Shaping a minibinder against an ArsR family regulator

A tyrosine, offering both an aromatic ring and a hydroxyl group, sits on a helix at the binding site of our target, an ArsR family transcriptional regulator from Prevotellaceae. Facing it is a 66-residue minibinder with two helices.

Target sequence: MEDKDFNRIKVVLVEHKGLDDKKCEALLLDSLKDHGSLTKPEIVRLLWDVLPDQLDDKQKEYKINNLLRKLRKEGKISNTTIAGNKSTWALVNG

Starting binder: SRAMLRAMLAQSKKDRARSEAILAKQMRRQKEAGGDNDEADRLWNEAMPVFLEAKILIKEVEEILQ

Predicted structure:
């Protein structure tokens, strides 16, 4: 097969992997900035359609939770419980 | 070449199967913990990039090979 087939595959891999991760993080942080805080269901609605189609529903849920834990560990966001067991997420110092 | 694409496809299918097994373990550990779990996160971070890459490669290579 031609070198352009191989190059096309490499481009798709780079675009999918790097852009998807950074796109989800940027979208979440921007939305938190605009709205002050979001509940978990609101974050799920925000991100669901931009997550890779290759993930099933449980994997998408885990990816969202993993992103939230990552950003919390990095000190960029925090969560608080405001109504019973319901929690919200907001920018640190925001 | 077509032979290189078939080799890539075969390796990607192996990677998908292996990473799927790790992700099944990750899901079990998350459920056992009932919440945040460092082992489940470690397994996820280990396997998910491989899983996604493999699924993308399988799709793209199969489309080229038809």
């Amino acid at each position: 097969m031609e070198d352009k087939d191989f190059n096309r595959i490499k481009v798709v891999l780079v675009e999918h992997k790097g852009l998807d991760d950074k796109k989800c993080e940027a979208l979440l942080l921007d939305s938190l900035k605009d709205h002050g805080s979001l509940t978990k269901p609101e974050i799920v609605r925000l991100l669901w359609d931009v997550l890779p189609d290759q993930l099933d529903d449980k994997q998408k849920e885990y990816k969202i939770n993993n992103l939230l834990r990552k950003l919390r560990k990095e000190g960029k966001i925090s969560n608080t419980t405001i109504a019973g067991n319901k929690s919200t997420w907001a920018l640190v110092n925001g | 070449s077509r032979a290189m694409l078939r080799a890539m496809l075969a390796q990607s299918k192996k990677d998908r199967a292996r990473s799927e097994a790790i992700l099944a373990k990750q899901m079990r550990r998350q459920k056992e913990a009932g919440g945040d779990n460092d082992e489940a996160d470690r397994l996820w971070n280990e396997a998910m990039p491989v899983f996604l890459e493999a699924k993308i490669l399988i799709k793209e290579v199969e489309e080229i090979l038809q």

All structures and binding effects here are computed rather than measured. Each design mutates the working design, meaning the best binder so far.

Binder Ile64 rests against target Asp5 and Ile9. How does mutating isoleucine 64 to asparagine affect binding? It is predicted to fall far below the working design, with no reliable bound arrangement. A polar amide probably cannot replace the hydrocarbon contact with target Ile9.

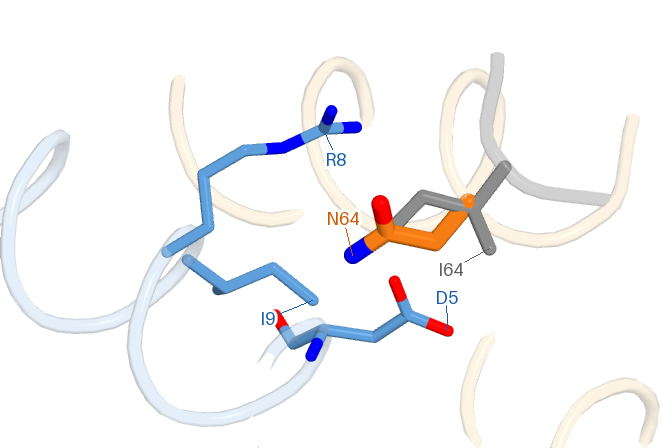
Isoleucine 64 (gray) to asparagine (orange), overlaid on the earlier pose, with target Asp5, Arg8 and Ile9 in blue. Here and below, any dashes link polar atoms that lie close in one sampled model; the description keeps to bonds found in a majority of the models.

Binder Leu52 meets Pro52 and Leu55 in a target loop. Does leucine 52 to serine, with isoleucine 64 to glutamine beside target Ile9, favor binding? The pair strongly disfavors predicted binding, and the binder's placement becomes uncertain. Two nonpolar contacts turn polar, and either could be responsible.

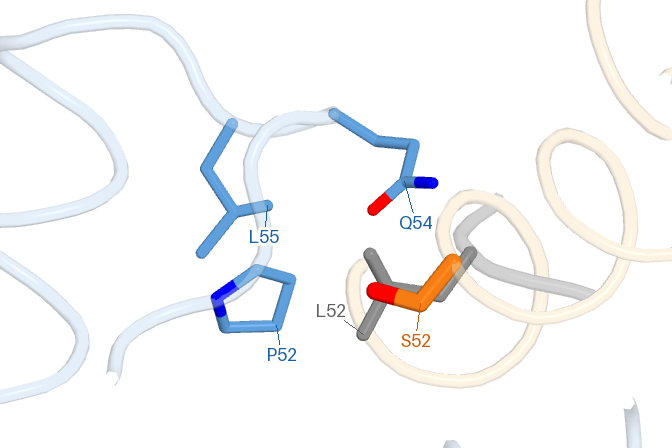
Leucine 52 to serine, overlaid near target Pro52, Gln54 and Leu55.

On the binder's second helix, Ile56 lies against target Leu13 and His16. Is isoleucine 56 to histidine likely to make the binder stickier? No, it is expected to be far less sticky, and no convincing complex forms. A flat, polar ring presumably suits this patch less than a branched hydrocarbon does.

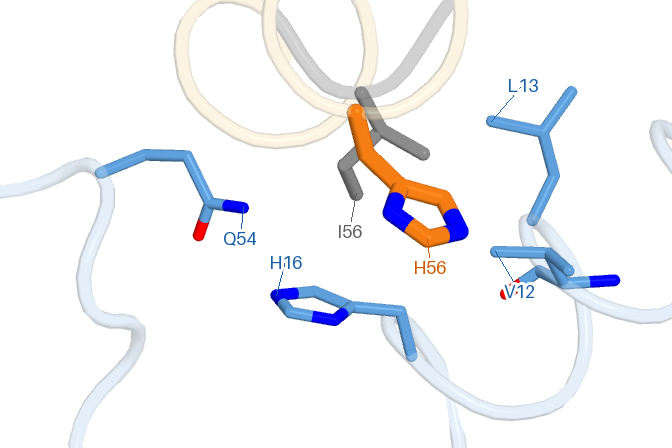
Isoleucine 56 to histidine, overlaid near target Val12, Leu13 and His16.

Binder Met48 touches target Leu55 and Gln59, while binder Lys55 lies along target Gln54 and hydrogen-bonds to its backbone. What comes of methionine 48 to histidine with lysine 55 to tyrosine? Predicted binding drops sharply, leaving no dependable pose. Rigid rings may be unable to follow the surface as the flexible chains do, though their separate effects are unknown.

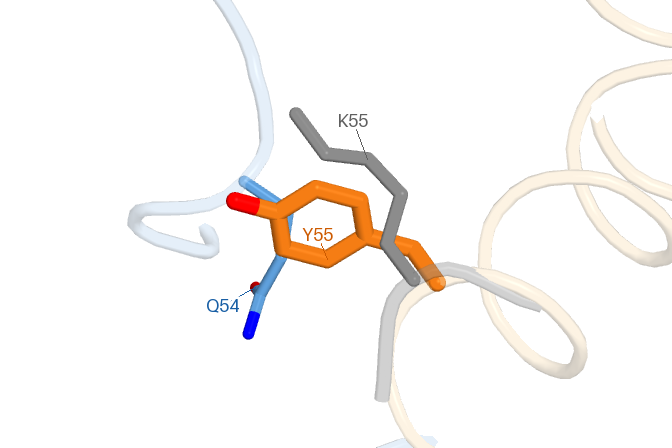
Lysine 55 to tyrosine, overlaid beside target Gln54.

Binder Asn37, in the connecting loop, grazes target Tyr62. Binder Asp41 hydrogen-bonds to that tyrosine and forms a salt bridge with target Arg69. Does asparagine 37 to valine with aspartate 41 to tryptophan at least match the working design? No, it is predicted to fall far short, with no trustworthy placement. Losing the charge pair while adding bulk is a plausible cause, but the valine may contribute.

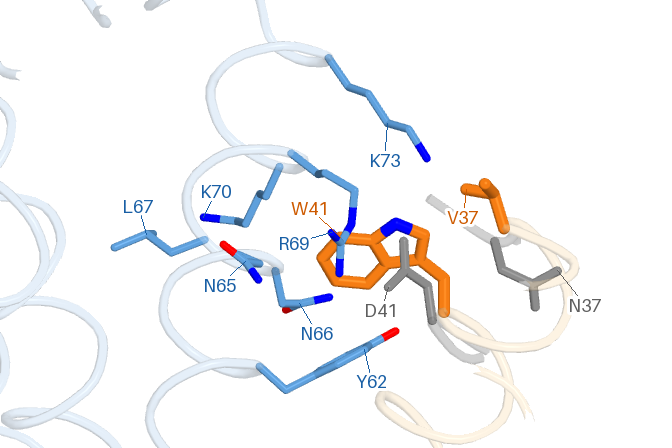
Aspartate 41 to tryptophan and asparagine 37 to valine, overlaid near target Tyr62, Asn66 and Arg69.

Binder Leu57 leans on target Leu13. How does leucine 57 to alanine compare with the working design? It is predicted to roughly match it, and is not kept. Alanine hardly reaches that leucine, but binder Met8 now meets target Ile9 and binder Glu53 forms a salt bridge with target Lys17, which may compensate.

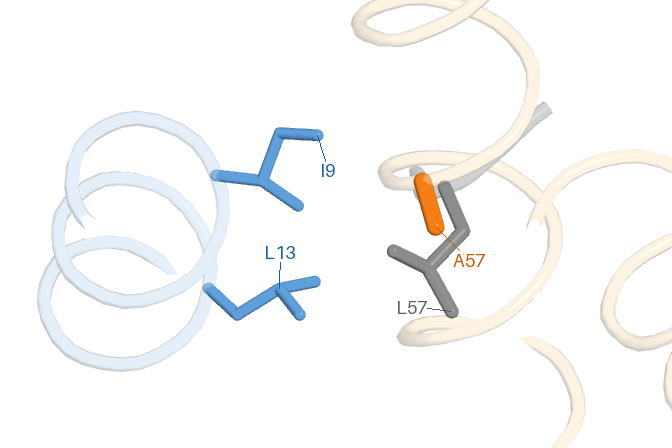
Leucine 57 to alanine, with target Ile9 and Leu13.

Binder Lys31 has no lasting target contact, unlike Asp41 with its bonds to target Tyr62 and Arg69. Does lysine 31 to arginine with aspartate 41 to glutamate favor binding? It disfavors predicted binding, and the pose is uncertain. Both charges are preserved, so glutamate's extra length may upset the bonding geometry, although the arginine cannot be excluded.

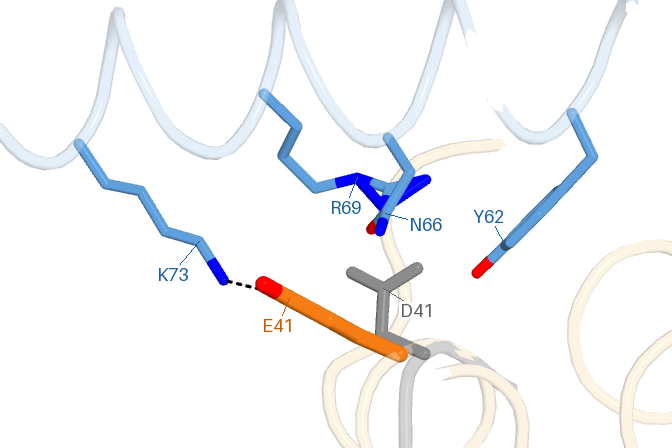
Aspartate 41 to glutamate, with target Tyr62, Asn66 and Arg69.

Binder Ser1 brushes target Met1, and binder Glu53 sits against target Leu13. Is serine 1 to isoleucine with glutamate 53 to isoleucine likely to be stickier? No, predicted binding is about unchanged, and neither mutation stays. The isoleucines settle against those same partners. Binder Ile56 gains target Gln54 while binder Ile64 loses target Asp5, so small shifts may cancel.

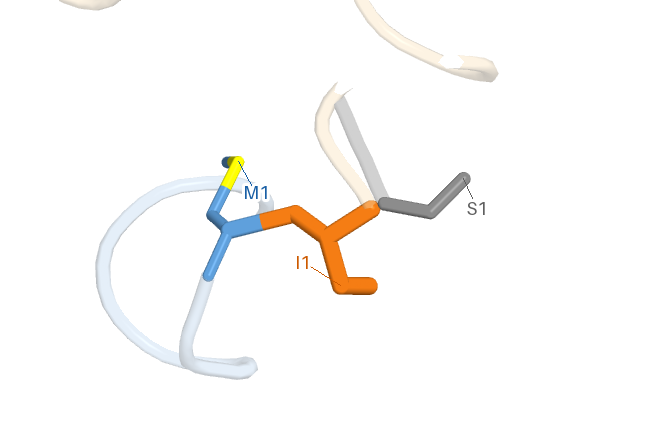
Serine 1 to isoleucine, beside target Met1.

The backbone of binder Ala40 hydrogen-bonds to target Tyr62, and binder Glu60 contacts target Val12. What is the outcome of alanine 40 to aspartate with glutamate 60 to alanine? It is a predicted improvement, and this becomes the working design. Neither new residue holds a steady target contact. Elsewhere, binder Met27 gains target Gln59 and Tyr62, binder Asn45 hydrogen-bonds to target Asn66, and some other contacts lapse. Removing a charge beside nonpolar Val12 may help, but this design cannot separate the mutations.

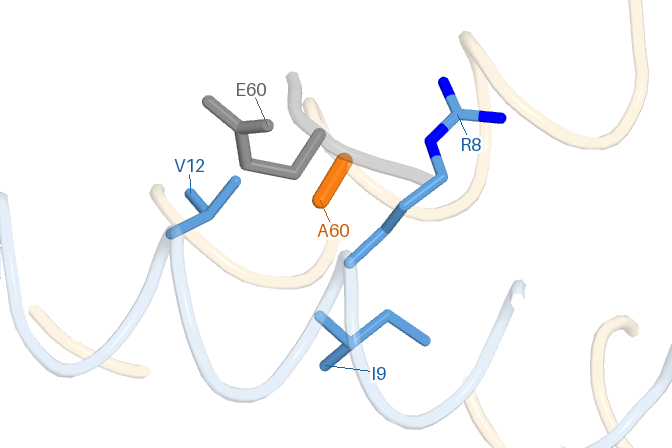
Glutamate 60 to alanine, with target Arg8, Ile9 and Val12.

Binder Leu52 now touches target Leu19, Pro52 and Leu55. How does leucine 52 to valine compare? It is predicted to outperform the working design and is carried forward. Valine keeps target Pro52 and Leu55 and trades Leu19 for Gln54. Binder Asp41, Trp44 and Ile64 gain target Asn66, Gln59 and Arg8, respectively, suggesting that the shorter side chain lets the helix seat better.

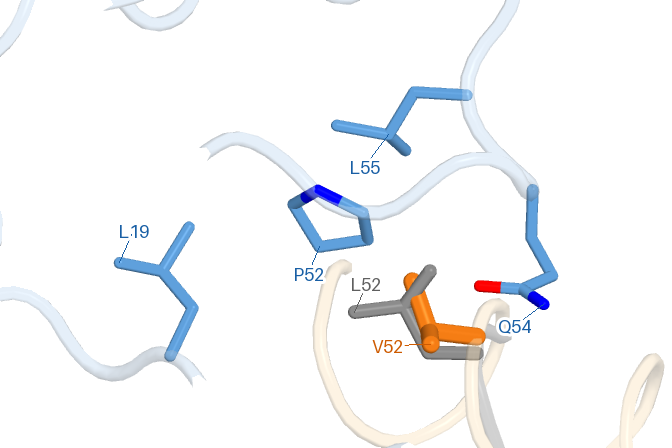
Leucine 52 to valine, with target Leu19, Pro52, Gln54 and Leu55.

Binder Asp40 only skims target Tyr62. Does returning aspartate 40 to alanine favor or disfavor binding? It is predicted to do neither, so aspartate stays. Alanine also skims the tyrosine, while contacts elsewhere come and go. This hints that the earlier paired gain owes more to binder Ala60.

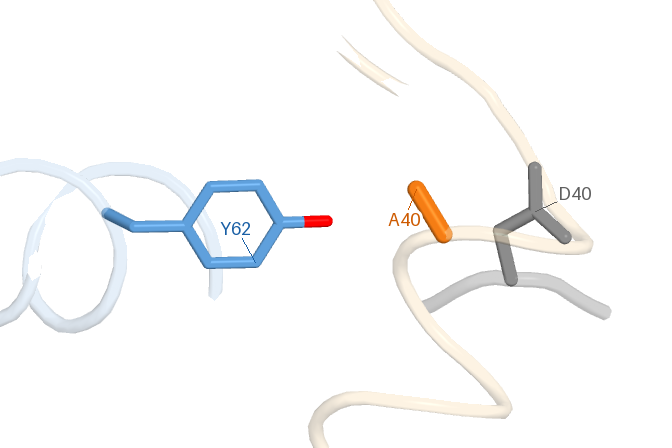
Aspartate 40 to alanine, beside target Tyr62.

Binder Leu23, on the first helix, scarcely reaches target Gln59, while binder Leu57 rests on target Leu13. Is leucine 23 to serine with leucine 57 to tryptophan likely to be stickier? No, it is expected to be far less sticky. Tryptophan covers target Ile9 and Leu13, but binder Met8 loses that Ile9, and binder Met48 and Phe51 lose target Leu55. The large ring may prop the interface open, though the serine could also weaken its own helix.

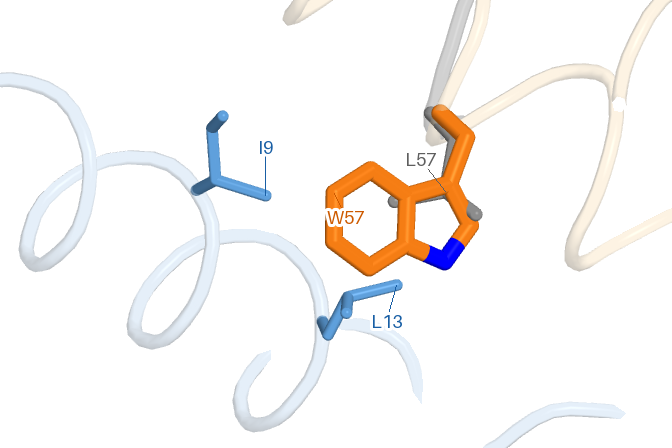
Leucine 57 to tryptophan, with target Ile9 and Leu13.

Binder Met27 spans target Lys58, Gln59 and Tyr62, and binder Trp44 covers target Gln59, Tyr62 and Lys63. What follows from methionine 27 to asparagine with tryptophan 44 to phenylalanine? Computed binding is reduced. Asparagine only brushes the methionine's partners, and phenylalanine loses target Gln59. Together, the smaller side chains probably leave this target helix less well covered.

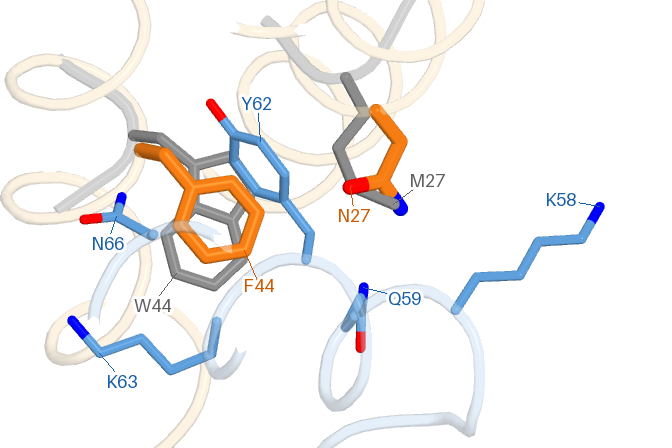
Tryptophan 44 to phenylalanine and methionine 27 to asparagine, with target Lys58, Gln59, Tyr62 and Lys63.

With binder Leu23 just grazing target Gln59, does leucine 23 to methionine at least equal the working design? Yes, it is a predicted match, though it is not adopted. Methionine makes fuller contact with that glutamine, apparently too little to matter alone.

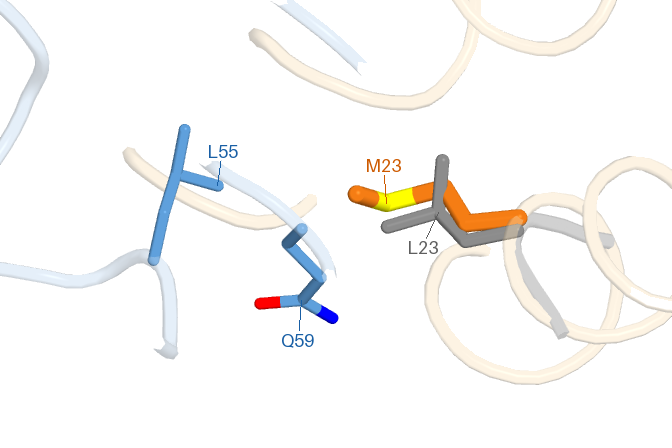
Leucine 23 to methionine, with target Leu55 and Gln59.

Binder Asp38 forms a salt bridge with target Lys73, and binder Met27 lies across target Lys58, Gln59 and Tyr62. How does methionine 27 to tryptophan with aspartate 38 to alanine compare? It is predicted to underperform the working design by a wide margin. Tryptophan misses target Gln59, alanine gives up the salt bridge, and binder Met8 and Asp36 no longer rest on target Met1 and Arg69. Poor fit, lost charge or both may be responsible.

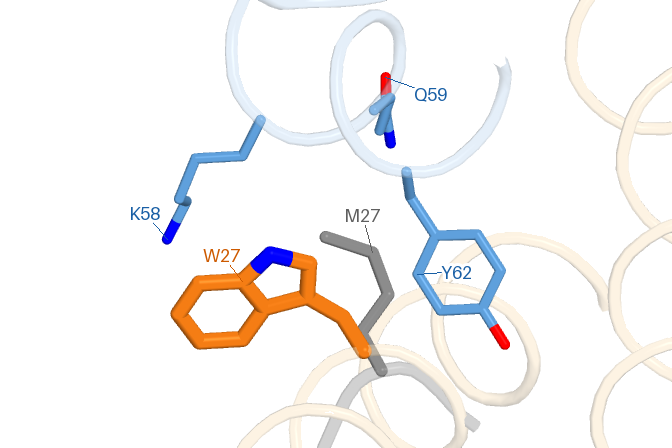
Methionine 27 to tryptophan, with target Lys58, Gln59 and Tyr62.

Binder Leu23 and Asp40 make only glancing contact with target Gln59 and Tyr62, respectively. Does combining leucine 23 to methionine with aspartate 40 to alanine favor binding? It does in the prediction, and both are kept. Methionine lies against target Gln59, alanine still skims Tyr62, and binder Gln30 replaces Asp36 against target Arg69. Each mutation is neutral alone, and the contacts do not clearly explain their joint benefit.

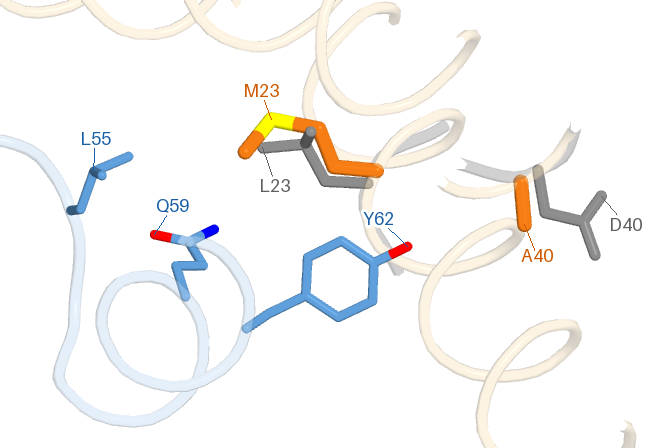
Leucine 23 to methionine and aspartate 40 to alanine, with target Leu55, Gln59 and Tyr62.

That design is the best overall. It differs from the start at Met23, Val52 and Ala60, has a confidently modelled interface, and is predicted to bind far better.

Final binder: SRAMLRAMLAQSKKDRARSEAIMAKQMRRQKEAGGDNDEADRLWNEAMPVFVEAKILIKAVEEILQ

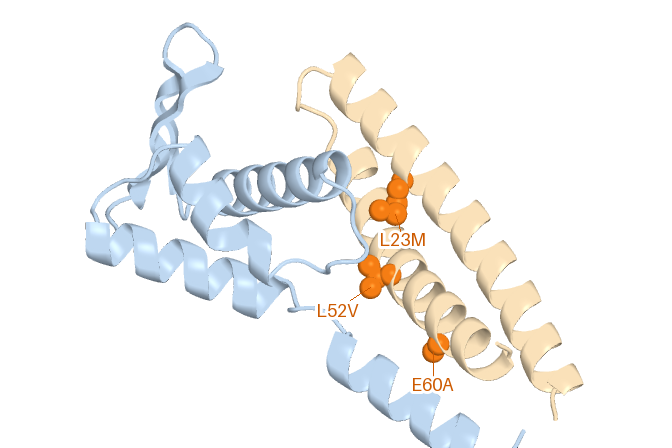
The final complex, with the target pale blue, the binder pale orange and side chains that differ from the start as orange spheres.

For this target, the predictions favor a nonpolar stripe along the binder's second helix: compact Val52 against target Pro52 and Leu55, Ile56 against target Leu13 and His16, and Ile64 against target Ile9. Flexible binder Met48 and Lys55 follow the target loop, and alanine appears preferable to glutamate at binder position 60. Around target Tyr62, the favored design keeps broad nonpolar cover from Met27 and Trp44, combines Met23 with Ala40, and offers short acidic Asp38 and Asp41 to target Lys73 and Arg69.

The predictions argue against polar replacements at binder positions 56 and 64. With less certainty, since these mutations come in pairs, they also discourage serine at 23 or 52, rings at 48 and 55, tryptophan at 27 or 57, shrinking Met27 and Trp44, and replacing Asp38 or Asp41.